# Mutations in a minibinder against P45/48

The target was the 6-Cys domain of gametocyte surface protein P45/48 from *Plasmodium falciparum*.

Target sequence: VIHGCNFSSNVSSKHTFTDSLDISLVDDSAHISCNVHLSEPKYNHLVGLNCPGDIIPDCFFQVYQPESEELEPSNIVYLDSQINIGDIEYYEDAEGDDKIKLFGIVGSIPKTTSFTCICKKDKKSAYMTVTID

Starting binder sequence: GEEFTEEELEDIREILEEEGIDEEVIDKIIEIARENEDEEVEIKGKTLNVILYRVYTSENRNYSPPYKRAVYVQYGDDEYIIDGKRYFRLSQ

A model of the two together, with the target as the first chain:
């Protein structure tokens, strides 16, 4: 199972997410939020999202700092600089127009880390905020 | 390239053997990985779900396509992601 957010109206039997929030149901120029919490010093989890549009920033290589509601380049950081846990492996897949982005956590997390990724489709926005403690 | 090499497939097989997975199930996983196309099938009384991911790190993120792949395996209650010599048994 993927600890994360499926923002697509498609239900894939092969990609099971902990949360589903259909971005197509969001009003134009509005957003929905999906919050992912992982509280464990040692993780063997996949974290990720499914987006039928554009994923911003270049997640999960790059993520927005905590509390970022703006698409500002100055708020973009590299995830591996935020999580001091060895090499991070990033996985991706696609299913039709849906883009699936994942990362795997290996080792323990020394401190609370939080970051945001955004899925945008047709002037609608879905925010995924991940907190790892 | 885009396909698993025979060496990578043998590495995946060895990992699955160490996990104690039935040889018939391992043969099917290797077949799916070689074909490089996701598949869900019932085998030996359990659901086998195999998903092929493209894998990259900070060092190779700009390659297109990525030169590494991973196989995600769910078989019954067991869950793994395997990218050659490394693998992770995933928590529920």
């Amino acid at each position: 199972v993927i600890h994360g957010c499926n923002f697509s109206s498609n239900v894939s039997s092969k990609h099971t997410f902990t949360d589903s929030l259909d971005i197509s149901l969001v009003d134009d120029s509005a957003h929905i939020s999906c919050n992912v919490h992982l509280s464990e010093p040692k993780y063997n989890h996949l974290v990720g999202l499914n987006c039928p549009g554009d994923i911003i920033p270049d997640c999960f290589f790059q993520v927005y700092q905590p509390e970022s509601e703006e698409l500002e380049p100055s708020n973009i950081v590299y995830l591996d600089s935020q999580i001091n846990i060895g090499d991070i492996e990033y996985y991706e897949d696609a299913e039709g127009d849906d883009k699936i982005k994942l990362f795997g956590i290996v080792g323990s997390i020394p401190k609370t880390t939080s970051f945001t990724c955004i899925c945008k489709k047709d002037k609608k926005s879905a925010y995924m905020t991940v907190t790892i403690d | 390239g885009e396909e698993f090499t025979e060496e990578e497939l043998e590495d995946i097989r060895e990992i699955l053997e160490e996990e104690g997975i039935d040889e018939e199930v391992i043969d099917k996983i290797i077949e799916i990985a070689r074909e490089n196309e996701d598949e869900e099938v019932e085998i030996k009384g359990k659901t086998l779900n195999v998903i092929l991911y493209r894998v990259y790190t900070s060092e190779n993120r700009n390659y297109s396509p990525p030169y590494k792949r991973a196989v995600y395996v769910q078989y019954g209650d067991d869950e793994y992601i395997i990218d050659g010599k490394r693998y992770f048994r995933l928590s529920q």

All structures described here, and every gain, loss or lack of change, were estimated by computation rather than measured.

## Glu40 to Asp and Ile81 to Arg

The first mutant changed binder Glu40, which grazed target Ser13, to Asp, and Ile81, which rested against target Tyr91, to Arg. It ranked far worse than the starting design, which remained the parent sequence. No reliable complex was predicted. A charge replacing a hydrophobic contact may have been responsible, although neither mutation was tested alone.

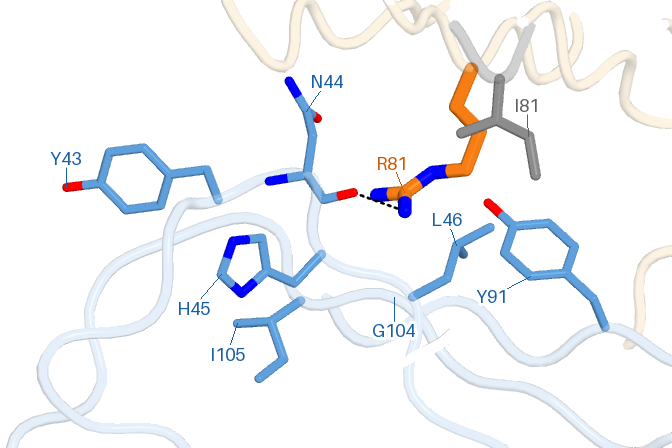
Ile81 to Arg near target Leu46 and Tyr91, with the old side chain gray, the new one orange and target residues blue. Dashes in these pictures mark polar contacts in a single prediction; the discussion ignores those that don't recur across predictions.

## Ile29 to Val

Ile29, in the binder's second helix and without lasting target contact, was shortened to Val. This mutant scored far below the parent sequence and could not be placed confidently on the target. Interface contacts did not explain this; the lost methyl group may have supported the binder's own fold.

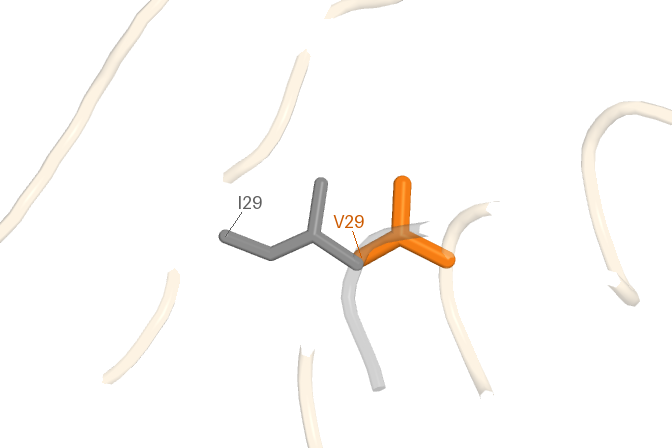
Ile29 to Val, with no target residue near enough to be drawn.

## Asn49 to Lys, Thr57 to Ser and Phe88 to Tyr

Binder Asn49, hydrogen-bonded to the backbone of target Lys14, became Lys. Thr57, which brushed target residues 88 to 90, became Ser, and Phe88, against target Val106, became Tyr. The ranking hardly moved, and the parent sequence was kept. Lys49 bonded to the backbone of target Ser13 and Lys14, and Tyr88 to target Tyr43 and Glu89, without net benefit.

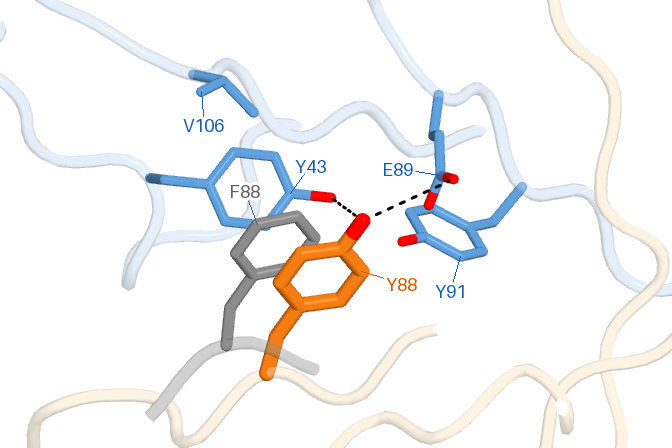
Phe88 to Tyr with target Tyr43, Glu89, Tyr91 and Val106.

## Ser58 to Arg

Binder loop residue Ser58, hydrogen-bonded to target Asp80, was replaced by Arg. The mutant came out slightly ahead in the prediction and became the parent sequence. Arg58 formed a salt bridge with Asp80 and lay against target Phe61 and Tyr78, so both charge and length plausibly helped.

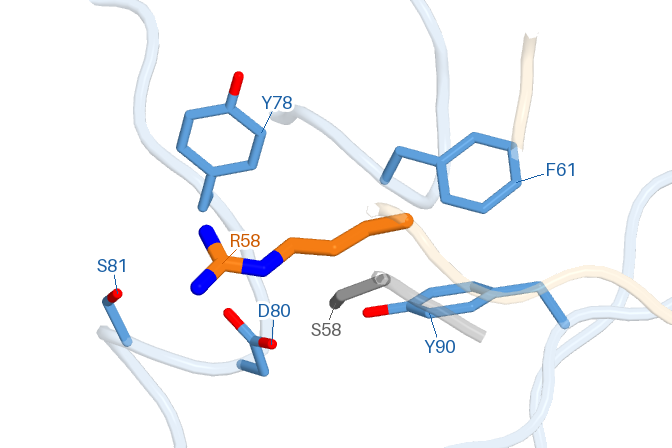
Ser58 to Arg beside target Phe61, Tyr78 and Asp80.

## Asn49 to Tyr and Asp83 to Tyr

Tyrosine replaced both binder Asn49, which bonded to the backbone of target Lys14, and Asp83, which lay near the like charge of target Glu89. By the model, this mutant was far less likely to bind, and it was dropped. No dependable pose emerged. One or both rings may have been too bulky.

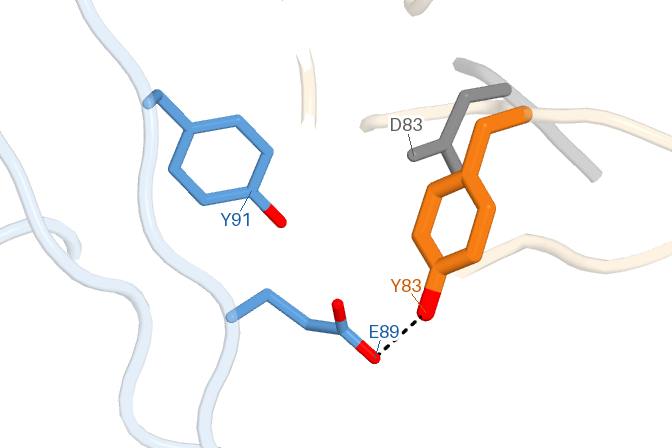
Asp83 to Tyr with target Glu89 and Tyr91.

## Asn49 to Thr and Val55 to Phe

In the binder's second strand, Asn49, the partner of target Lys14, became Thr, and Val55, against target Tyr91, became Phe. The pair ranked worse and was not retained. Phe55 gained no new partner, while Thr49 lost the hydrogen bond, perhaps because it was too short to reach.

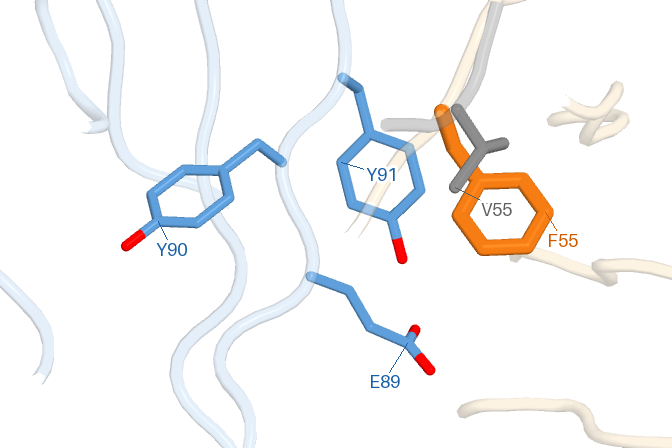
Val55 to Phe alongside target Glu89, Tyr90 and Tyr91.

## Asp38 to Ser, Tyr63 to Glu and Phe88 to Tyr

Binder Asp38, salt-bridged to target Lys14 but close to target Asp93 and Glu95, became Ser. Tyr63, a loop residue without steady target contact, became Glu, and Phe88, then against target Asn44, became Tyr. The mutant scored above the parent sequence and replaced it. Ser38 bonded through its backbone to Lys14, Tyr88 touched target Asn44 and Val106, and Glu63 stayed uninvolved. Reduced repulsion at position 38 was a possible cause, though no mutation was isolated.

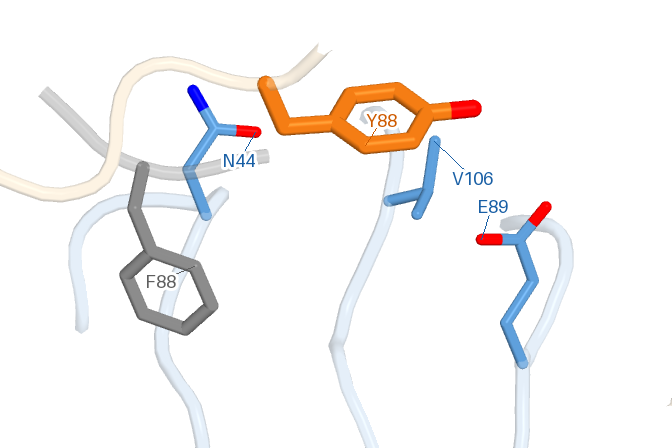
Phe88 to Tyr near target Asn44, Glu89 and Val106, with the old binder laid onto the new pose.

## Asn49 to Ser, Ile51 to Leu and Val55 to Asn

Along the binder's second strand, Asn49, bonded to target Lys14, became Ser; Ile51, against target Lys14 and His15, became Leu; and Val55, against target Glu89 and Tyr91, became Asn. The combination came out behind and was discarded. Ser49 lost its hydrogen bond and Leu51 lost His15. New bonds from Asn55 to target Glu89 and the Tyr90 backbone apparently did not compensate.

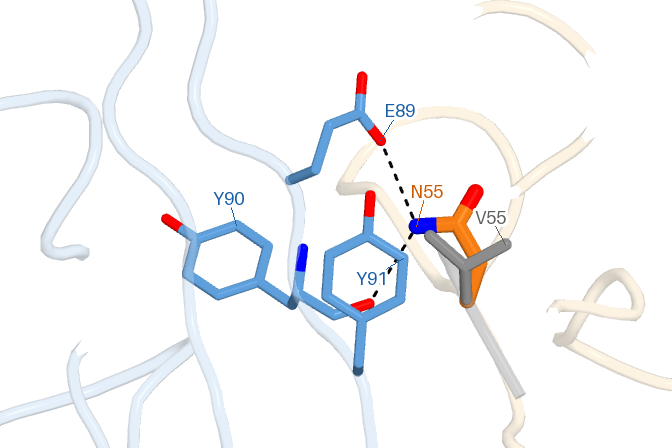
Val55 to Asn with target Glu89, Tyr90 and Tyr91.

## Arg58 to Ser, Ile81 to Leu and Asp83 to His

Binder Arg58, paired with target Asp80, reverted to Ser. In the fourth strand, Ile81, against target Leu46 and Tyr91, became Leu, and Asp83, near target Glu89, became His. The mutant scored about level with the parent sequence, which stayed. In a shifted pose, Ser58 bonded to target Asp87, Leu81 kept the same partners, and His83 bonded to Glu89 and Tyr91. Binder Asn49 and Ile51 lost contacts with target Lys14, possibly offsetting these gains.

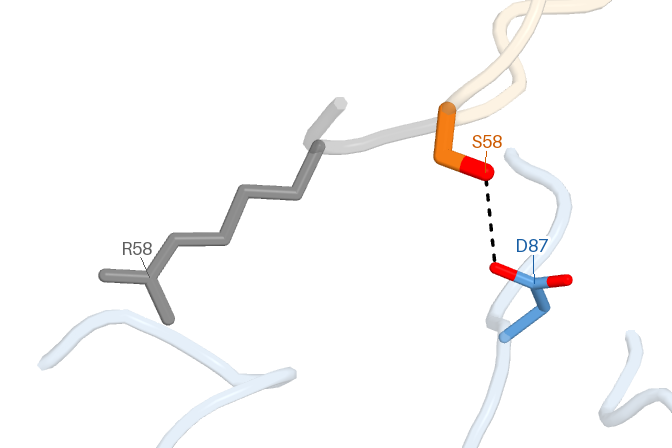
Arg58 to Ser and target Asp87, with the old binder superimposed on the new pose.

## Ser38 to Trp, Val55 to Tyr and Arg58 to Met

Binder Ser38, whose backbone bonded to target Lys14, became Trp; Val55, against target Glu89 and Tyr91, became Tyr; and Arg58, paired with target Asp80, became Met. The model judged this mutant less likely to bind, leaving the parent sequence unchanged. Trp38 leaned on Lys14, Tyr55 bonded to Glu89, and Met58 touched target Phe61 and Asp80. Added bulk or the loss of a polar contact at position 58 may have been costly.

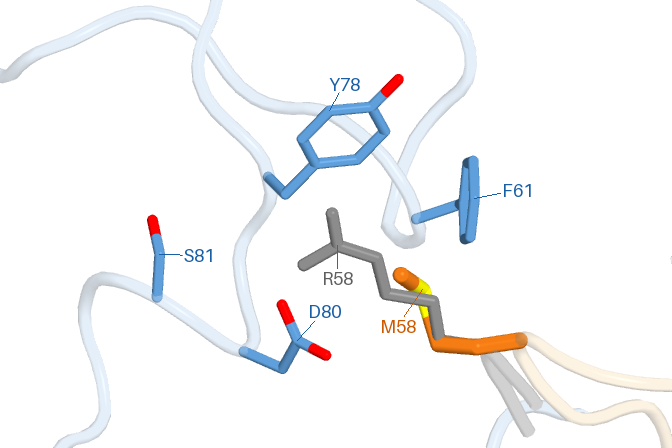
Arg58 to Met beside target Phe61, Tyr78 and Asp80.

## Arg58 to Ser and Asp83 to His

Binder Arg58, salt-bridged to target Asp80, again became Ser, and Asp83, near target Glu89, became His, this time with Ile81 retained. The mutant ranked better and was carried forward. Ser58 bonded to target Asp87, while His83 bonded to Glu89 and lay against target Tyr91, plausibly turning repulsion into attraction. The earlier version differed only by Leu81, suggesting that Ile suited that position better.

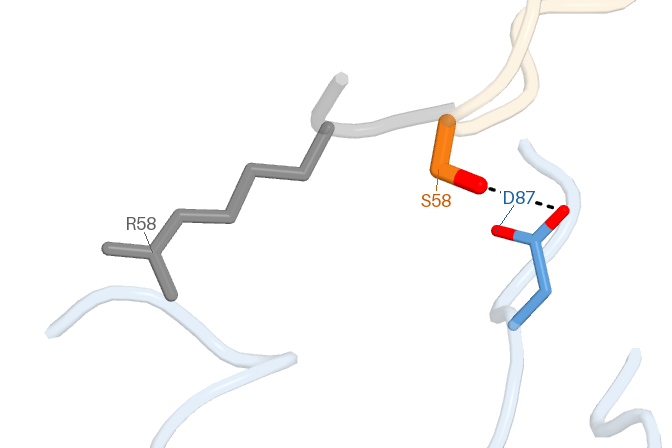
Arg58 to Ser with target Asp87, the old binder overlaid on the new pose.

## Arg54 to Tyr, Glu59 to Asn and His83 to Val

Binder Arg54, which held target Glu92 by backbone pairing and a salt bridge, became Tyr. Glu59, near the like charge of target Asp87, became Asn, and His83, contacting target Glu89 and Tyr91, became Val. The result scored below the parent sequence and was set aside. Tyr54 kept the pairing and bonded to the backbone of target Ala94, Asn59 had no steady partner, and Val83 only grazed Tyr91. Losing side-chain bonds to both target glutamates probably outweighed any relief of repulsion.

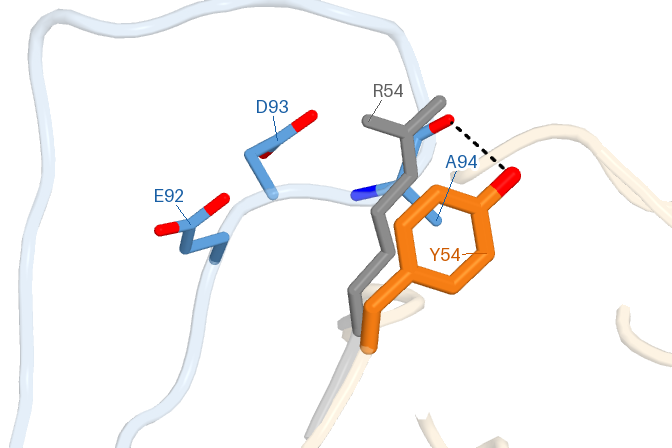
Arg54 to Tyr with target Glu92, Asp93 and Ala94.

## Lys44 to Glu and Ser91 to Asn

In the binder's loops, Lys44, without steady target contact, became Glu, and Ser91, paired backbone to backbone with target Asn44, became Asn. The prediction was essentially unchanged, so neither was adopted. Asn91 added bonds to target His3 and the Val1 backbone, but losses elsewhere, including the bond from Ser58 to target Asp87, may have balanced them.

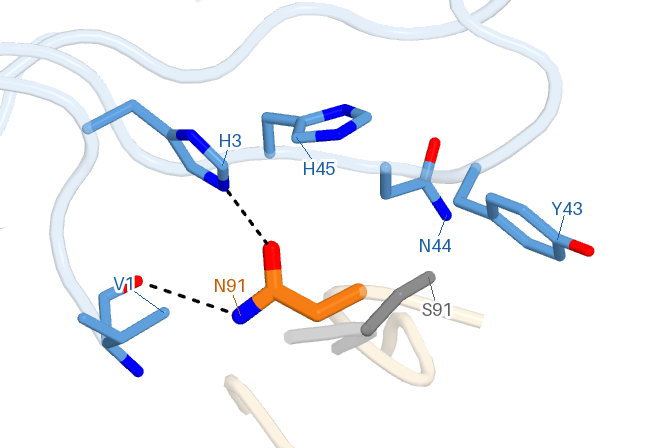
Ser91 to Asn near target Val1, His3 and Asn44.

## Ser38 to Asp and Leu52 to Ile

Binder Ser38, now bonded to target Glu95, reverted to Asp, and Leu52, whose backbone paired with target Ala94, became Ile. This mutant came out behind and was not kept. Ile52 preserved the pairing. Asp38 regained its salt bridge with target Lys14 but again approached target Asp93 and Glu95, consistent with a penalty for negative charge there.

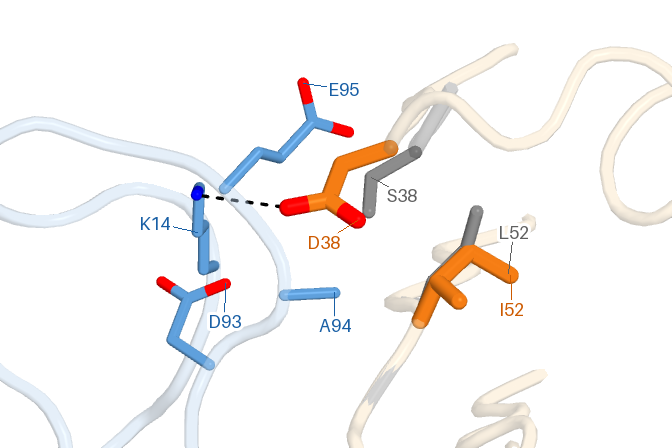
Ser38 to Asp and Leu52 to Ile with target Lys14, Asp93, Ala94 and Glu95.

## Ser91 to Asn

Binder Ser91, the backbone partner of target Asn44, was changed to Asn alone. It ranked about the same, and the parent sequence stood. Asn91 added bonds to target His3, His45 and the Val1 backbone, which perhaps did little more than replace bonds to water.

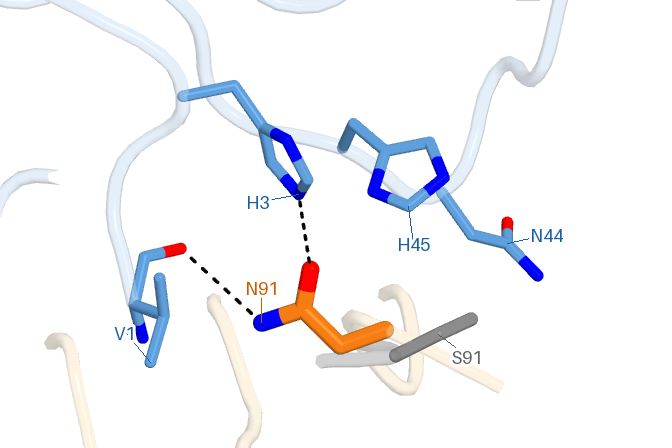
Ser91 to Asn among target Val1, His3, Asn44 and His45.

## Glu18 to Lys and Ser91 to Asn

Glu18, in the binder's first helix and without steady target contact, became Lys, while Ser91, paired with target Asn44, again became Asn. The mutant scored above the parent sequence and was adopted. Asn91 made the same bonds as it had alone, and Lys18 gained no lasting partner. The comparison pointed to Lys18, alone or together with Asn91, although the contacts did not show why.

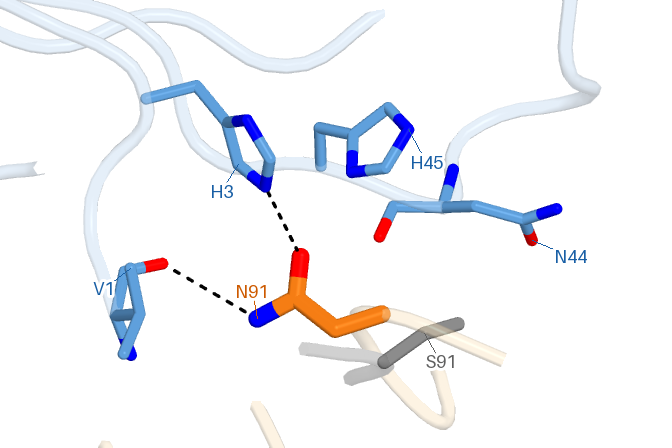
Ser91 to Asn with target Val1, His3, Asn44 and His45.

## What the predictions favored

This last mutant was the best overall, ranking far better than the start, with a confidently predicted interface. It carried Glu18 to Lys, Asp38 to Ser, Tyr63 to Glu, Asp83 to His, Phe88 to Tyr and Ser91 to Asn.

Final binder sequence: GEEFTEEELEDIREILEKEGIDEEVIDKIIEIARENESEEVEIKGKTLNVILYRVYTSENRNESPPYKRAVYVQYGDDEYIIHGKRYYRLNQ

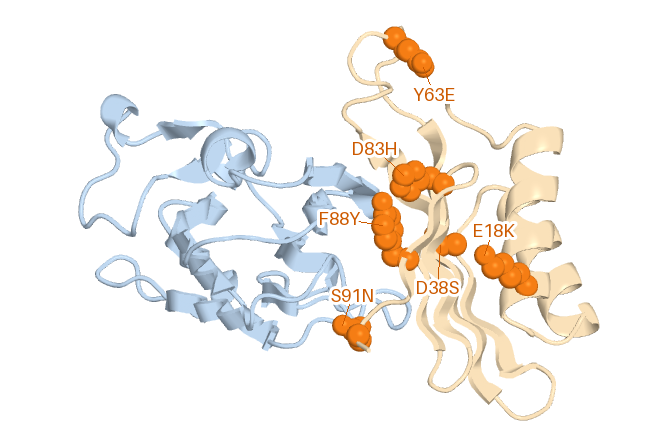
The final complex, with the target pale blue, the binder pale orange and side chains that differ from the start as orange spheres.

The predictions favored a binder strand pairing with the target backbone, through Arg54 at target Glu92 and Tyr56 at target Tyr90, with Arg54 also supplying a salt bridge. Binder Tyr53 and the compact hydrophobic residues Val55, Ala70 and Ile81 surrounded target Tyr91, while Asn49 and Ile51 held the region of target Lys14 and His15. At the binder's tail, Leu90 and Asn91 met target Asn44 and its neighbors.

Near the target's acidic residues, the model preferred hydrogen-bond donors or positive charge: binder His83, Arg86 and Tyr88 around target Glu89, Ser or Arg at position 58, and a small neutral Ser at 38. Although mostly based on combined mutations, the predictions argued against acids at binder positions 38 and 83, Arg or Leu at 81, replacing Val55, and losing the hydrogen bond from position 49. They also favored keeping Ile29, even though it made no steady contact with the target.